The starting design is a helical minibinder of 72 residues, modelled against a small peptidoglycan-associated lipoprotein from Bacillota.

Target sequence: MIAFVLVTGCDTFSASTINIISFQPKDYDVIFYTHQNNNPLENLYFDAIIEIKADYPSEFSEVKTREVAIDEVEDEVDPKYPTLIIRKDDKMIERITGQASKQEIINKLKNLL

Starting design: SIIREVVKEVKEKFKLDDPEERRKIYIIVLYLIMIKYNGAEDKKDEVMEIINSLPPENKEKMLRIRERVLNN

The binder's second helix makes most of the contact. Its R22 and R23 lie near target Q36, E42 and N43, its Y26, V29 and L30 gather around target I50, and its M34 meets a target loop at E62 and V63. From the first helix, I3, V7 and K11 reach target A54, I50 and E51.

Structures and outcomes alike are computed rather than measured, with each change judged by how a predictive model rates the interface. All mutations are in the binder.

## Design 1: R23Y and M34D

R23 forms a salt bridge with target E42 and a hydrogen bond to the backbone of H35, while M34 rests against target E62 and V63. The double mutant ranks far better than the start, and both mutations are carried forward. Y23 spreads across target N19, T34, Q36 and F46, and D34 pairs with target K53 and hydrogen-bonds to the V63 backbone. Either the broader packing or the new polar anchor could explain the gain.

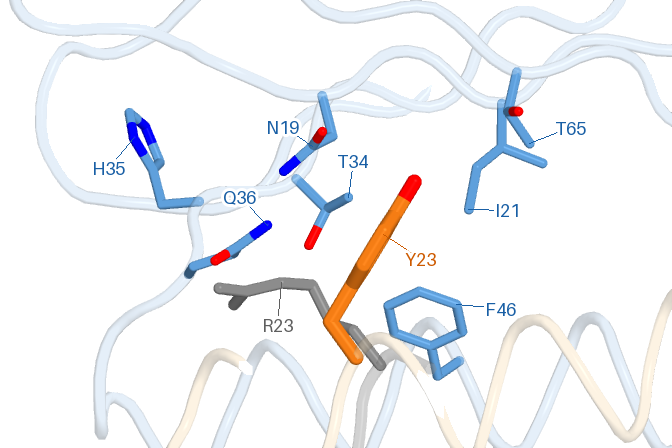
R23Y near target N19, T34, Q36 and F46, with the old side chain gray, the new one orange and target residues blue. In every panel, a dashed line is a polar contact in that particular model; the text goes by what most predictions agree on, which may be fewer bonds.

## Design 2: E20Q and D34N

E20 only grazes target Q36, whereas D34 engages target K53 and the V63 backbone. With both acids turned into amides, the design scores about level with the best design so far and is set aside. Q20 hydrogen-bonds to Q36. N34 loses the salt bridge but keeps the backbone bond, suggesting that hydrogen bonding matters more here than charge.

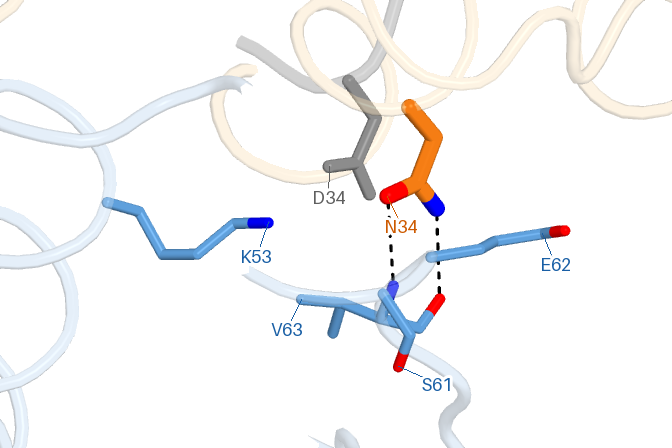
D34N beside target K53, E62 and V63.

## Design 3: R4K and K43Y

R4 pairs with target D55, and K43, on the third helix, contacts target E62 and the V63 backbone. The ranking hardly moves, and neither mutation is kept. K4 preserves its salt bridge. Y43 retains the backbone bond, leans on E62 and hydrogen-bonds to target K64, which may offset the lost charge pair.

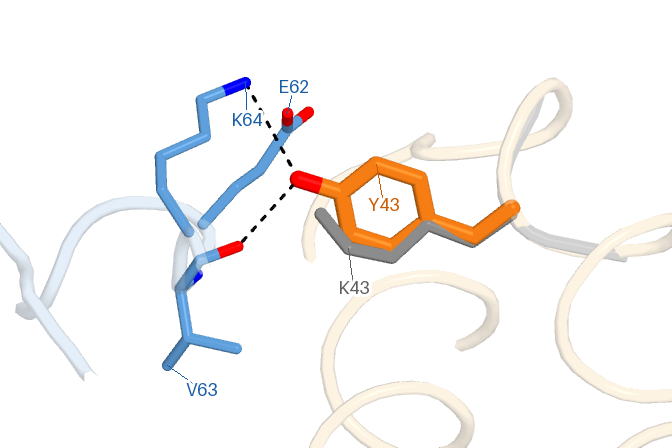
K43Y alongside target E62, V63 and K64.

## Design 4: I27V, L30R and Y31F

I27 touches target I21, L30 lies against target I50 and K53, and Y31 hydrogen-bonds to target T65. The calculation disfavors this combination, and it is dropped. V27 loses steady contact, and F31 has no hydroxyl for T65. R30 gains a salt bridge with target E62 but brings charge into partly nonpolar surroundings, and binder D34 loses its backbone bond. Any of these could contribute.

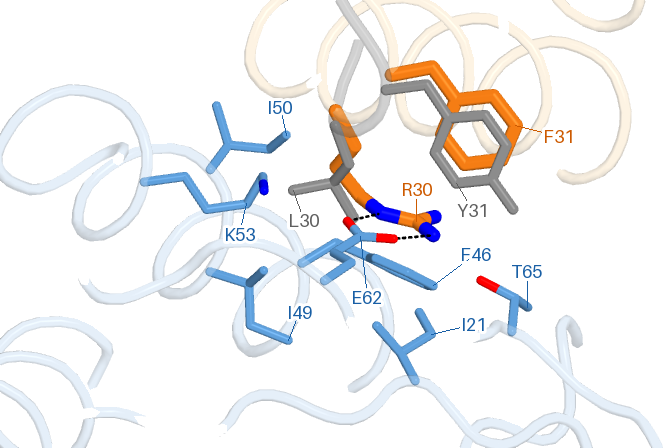
L30R and Y31F among target I21, I50, K53, E62 and T65.

## Design 5: R4N and P19Q

R4 offers its charge to target D55, and P19 sits against the target loop from Q36 to N38. The result ranks about the same, so design 1 remains the parent. N4 gives up the salt bridge, while Q19 hydrogen-bonds to the backbone of target N37. Either both changes are minor or they cancel.

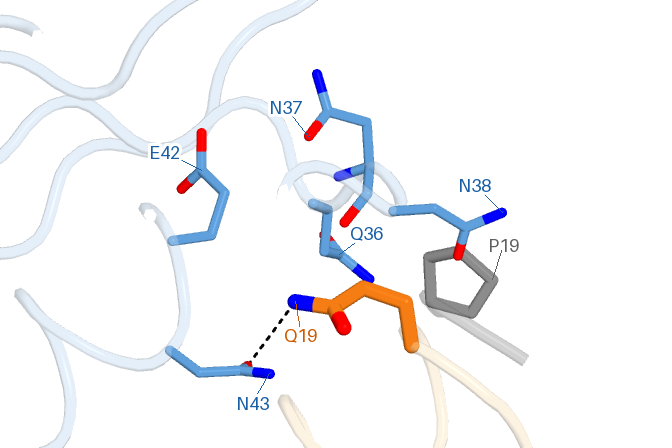
P19Q at target Q36, N37 and N38.

## Design 6: R4I, Y23D and I33L

These mutations replace the partner of target D55, the ring over target T34 and F46, and the isoleucine against target K53 and P57. The calculation shows no clear preference, and none is retained. I4 has no stable contact, D23 hydrogen-bonds to target N19 while still touching F46, and L33 shifts to target I50. A ring at binder position 23 thus appears dispensable in this setting.

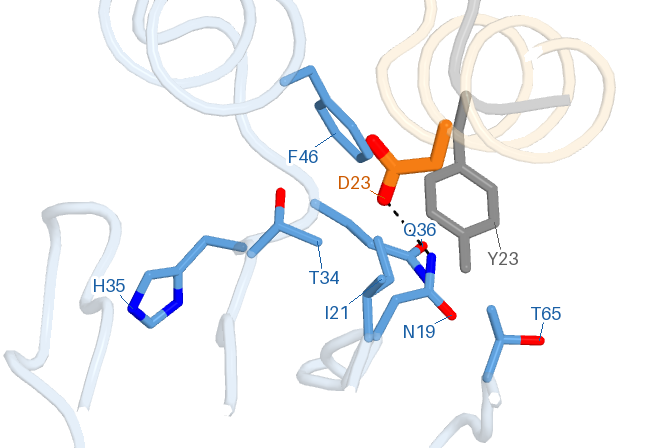
Y23D facing target N19, T34, Q36 and F46.

## Design 7: Y23V and D34L

Y23 covers target N19, T34, Q36 and F46, and D34 holds target K53 and the V63 backbone. This design scores below the best design so far and is discarded. V23 reaches only N19, and L34 packs against K53 and V63 without the polar bonds. Lost coverage, lost hydrogen bonding or both are plausible causes.

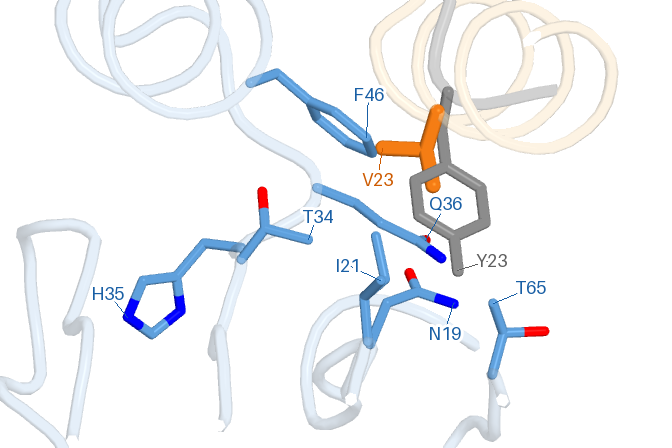
Y23V with target N19, T34, Q36 and F46.

## Design 8: Y23E and Y26I

Both tyrosines touch target F46, with Y23 extending to target N19 and Q36, and Y26 to target I50. Replacing them leaves the rank essentially unchanged, and the tyrosines stay. E23 hydrogen-bonds to N19 and Q36, while I26 still contacts F46 and I50. An aliphatic side chain seems adequate at position 26 if it spans both.

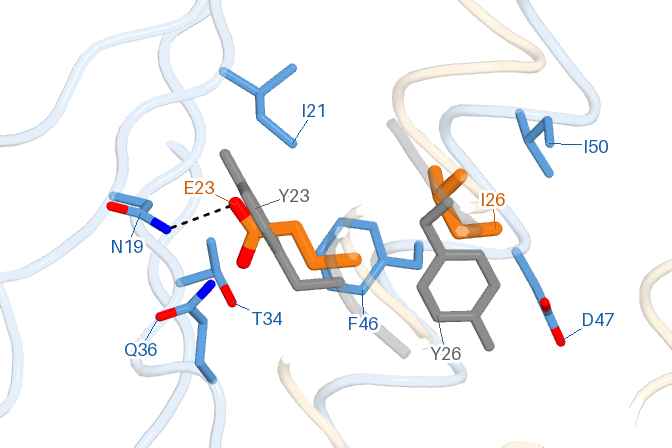
Y23E and Y26I near target N19, Q36, F46 and I50.

## Design 9: Y23F and A40G

Y23 lies on target N19, T34, Q36 and F46, and A40, in a binder loop, touches target E62. The design roughly ties with its parent and is not adopted. F23 keeps the same partners, while G40 merely brushes E62. Neither the hydroxyl nor the methyl group appears to add much here.

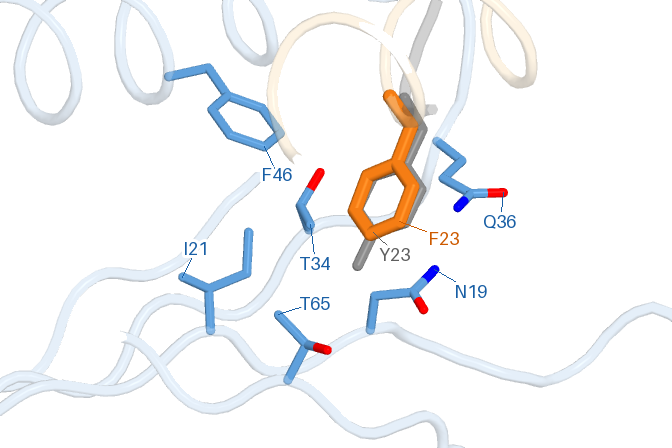
Y23F against target N19, T34, Q36 and F46.

## Design 10: N38L and N52E

Binder N38, at the end of the second helix, hydrogen-bonds to the backbone of target P57 and F60. N52, on the third helix, has no steady target contact. The pair is favored by the calculation, making this the best design so far. L38 packs against target S61 and E62, while E52 stays out of contact. The leucine's packing is the likelier cause, although an indirect effect of E52 cannot be excluded.

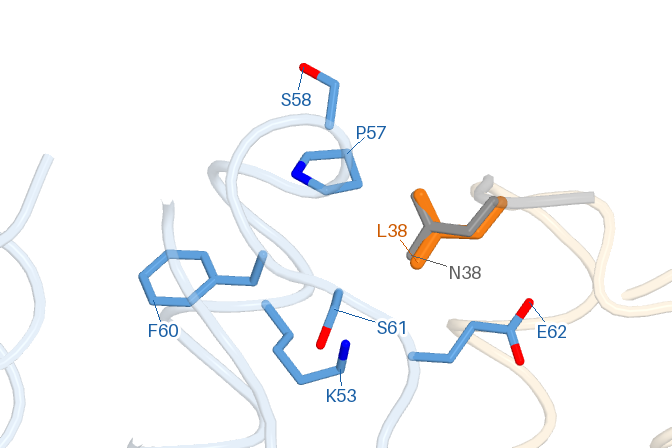
N38L by target P57, F60, S61 and E62.

## Design 11: Y26V and L30M

Y26 now contacts target N43, F46 and I50 and hydrogen-bonds to D47, while L30 touches target F46, I50 and K53. The design ranks worse and is set aside. V26 retains only F46, and M30 moves toward target I21, I49 and V63. Both leave I50, so poorer coverage of this hydrophobic residue is a likely reason.

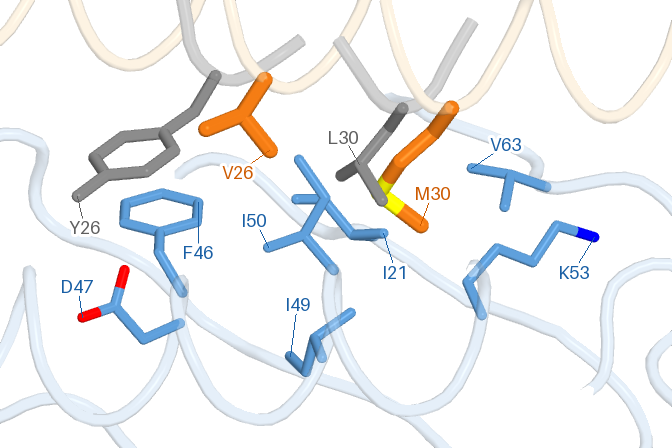
Y26V and L30M around target F46, I49, I50 and V63.

## Design 12: I33M and K43R

I33 rests on target I50 and K53, and K43 bonds to target E62 and the V63 backbone. The outcome is about even with design 10, which stays in place. M33 contacts target K53 and A54, and R43 keeps only the backbone bond. The salt bridge to E62 therefore looks expendable.

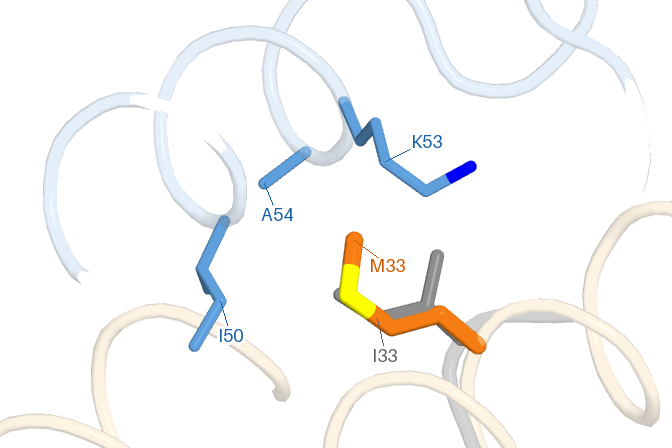
I33M next to target I50, K53 and A54.

## Design 13: P19S, R22Q and K43I

P19 lies along the target loop at Q36, R22 hydrogen-bonds to target N43 and the N37 backbone, and K43 engages target E62 and V63. Together the mutations make little difference to the rank and are not kept. S19 bonds to the Q36 backbone, Q22 still reaches N43, and I43 loses steady contact. This suggests that binder position 43 carries little of the interface.

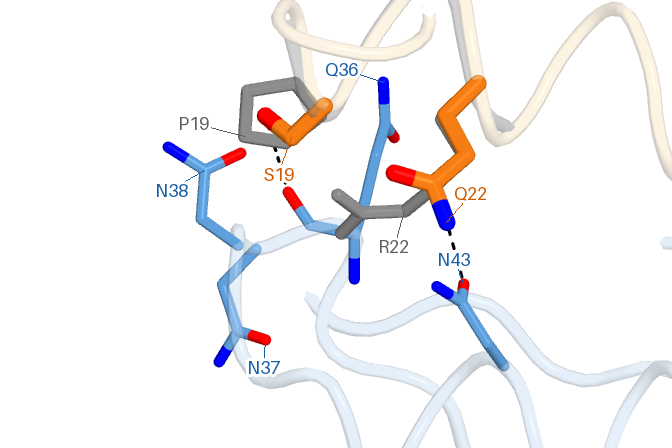
P19S and R22Q near target Q36, N37 and N43.

## Design 14: I3M, P19A and I33M

I3 touches target A54, P19 the target loop around N37, and I33 target I50 and K53. The design scores neither clearly above nor below its parent, which is retained. M3 stays on A54, A19 keeps just N37, and M33 meets K53 and A54. These positions seem to accept nonpolar side chains of different shapes.

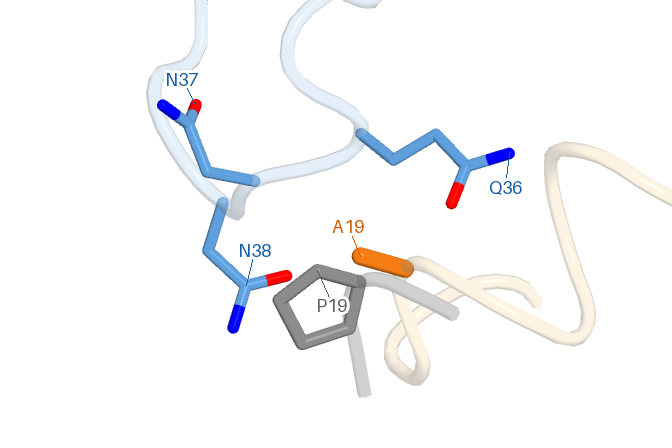
P19A beside target Q36, N37 and N38.

## Design 15: R4N and D34H

R4 here forms salt bridges with target E51 and D55, and D34 links target K53 and the V63 backbone. The design scores far below the best design so far and is dropped. N4 has no steady partner, and H34 hydrogen-bonds to K53 and the backbone of target S61, leaving V63. Since R4N is tolerated in design 5, suspicion falls on the histidine, whose bulkier ring may fit this loop poorly.

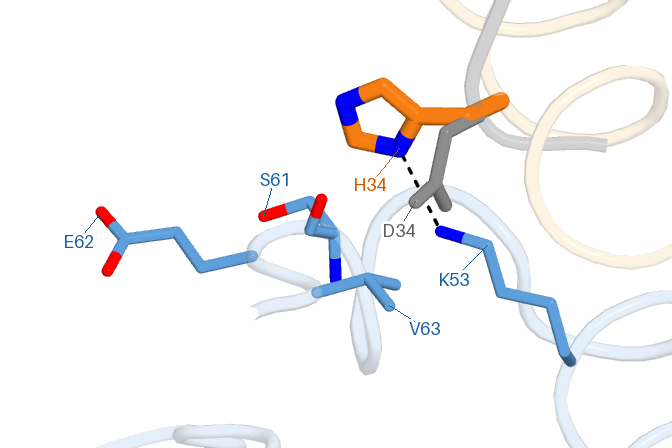
D34H among target K53, S61, E62 and V63.

## Design 16: K11I, R22Y and I33M

K11 now pairs with target D47, R22 bonds to target N43 and the N37 backbone, and I33 touches target I50 and K53. This design scores above design 10, and all three mutations are carried forward. I11 packs along target D47, I50 and E51. Y22 keeps the backbone bond while lying against target Q36, E42 and F46, and M33 spans target I50, K53 and A54. Broader packing probably helps. Because I33M brings no gain in designs 12 and 14, the other two mutations are likelier contributors, though neither is isolated.

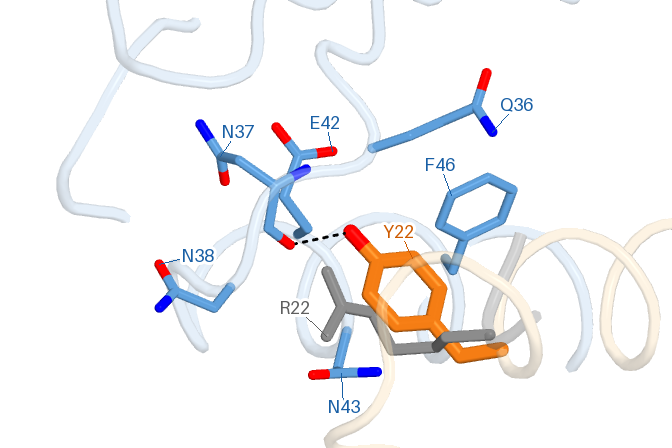
R22Y with target Q36, N37, E42, N43 and F46.

## Design 17: I11V and Y23F

I11 lies on target D47, I50 and E51, and Y23 on target N19, T34, Q36 and F46. The design ranks far worse, and both mutations are discarded. The shorter V11 has no steady contact, binder V7 loses target E51 and A54, and F23 loses Q36. As Y23F is tolerated in design 9, loosened packing of the first helix is the likelier cause, although the hydroxyl might matter more beside the new Y22.

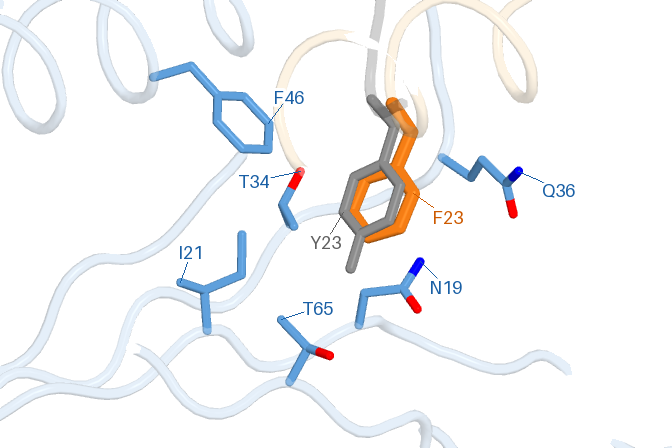
Y23F near target N19, T34, Q36 and F46.

## What the predictions favor

Design 16 is the best overall, ranking far better than the start, with a confidently predicted interface. It carries K11I, R22Y, R23Y, I33M, M34D, N38L and N52E.

Final design: SIIREVVKEVIEKFKLDDPEEYYKIYIIVLYLMDIKYLGAEDKKDEVMEIIESLPPENKEKMLRIRERVLNN

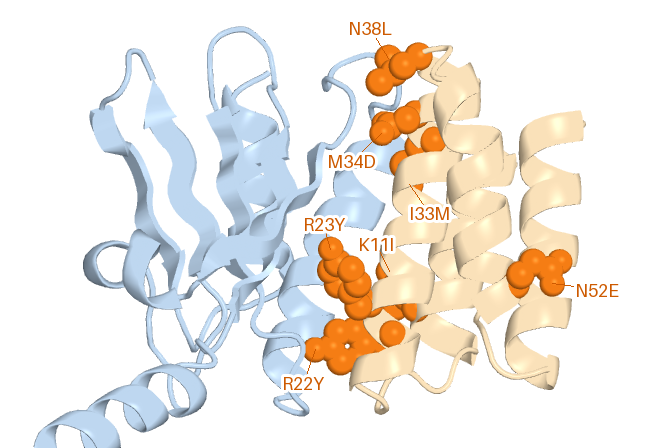
The final complex, with the target pale blue, the binder pale orange and side chains that differ from the start as orange spheres.

The predictions favor broad nonpolar coverage of the target helix around F46, I50 and A54, supplied by binder V7, I11, Y26, V29, L30 and M33. Tyrosines at binder positions 22 and 23 extend that surface toward target Q36, although position 23 also accepts acidic residues that hydrogen-bond to target N19 and still touch F46.

At the target loop from S61 to V63, they favor leucine at binder position 38 and a small polar residue, aspartate or asparagine, at position 34. Its hydrogen bond to the V63 backbone appears more important than the salt bridge to target K53, which the final design lacks. Binder positions 4, 19 and 43 tolerate varied side chains.

The changes to avoid, each seen only in combination, are leucine or histidine at binder position 34, shortening positions 11, 23 or 26 to valine, and disturbing the central group of I27, L30 and Y31.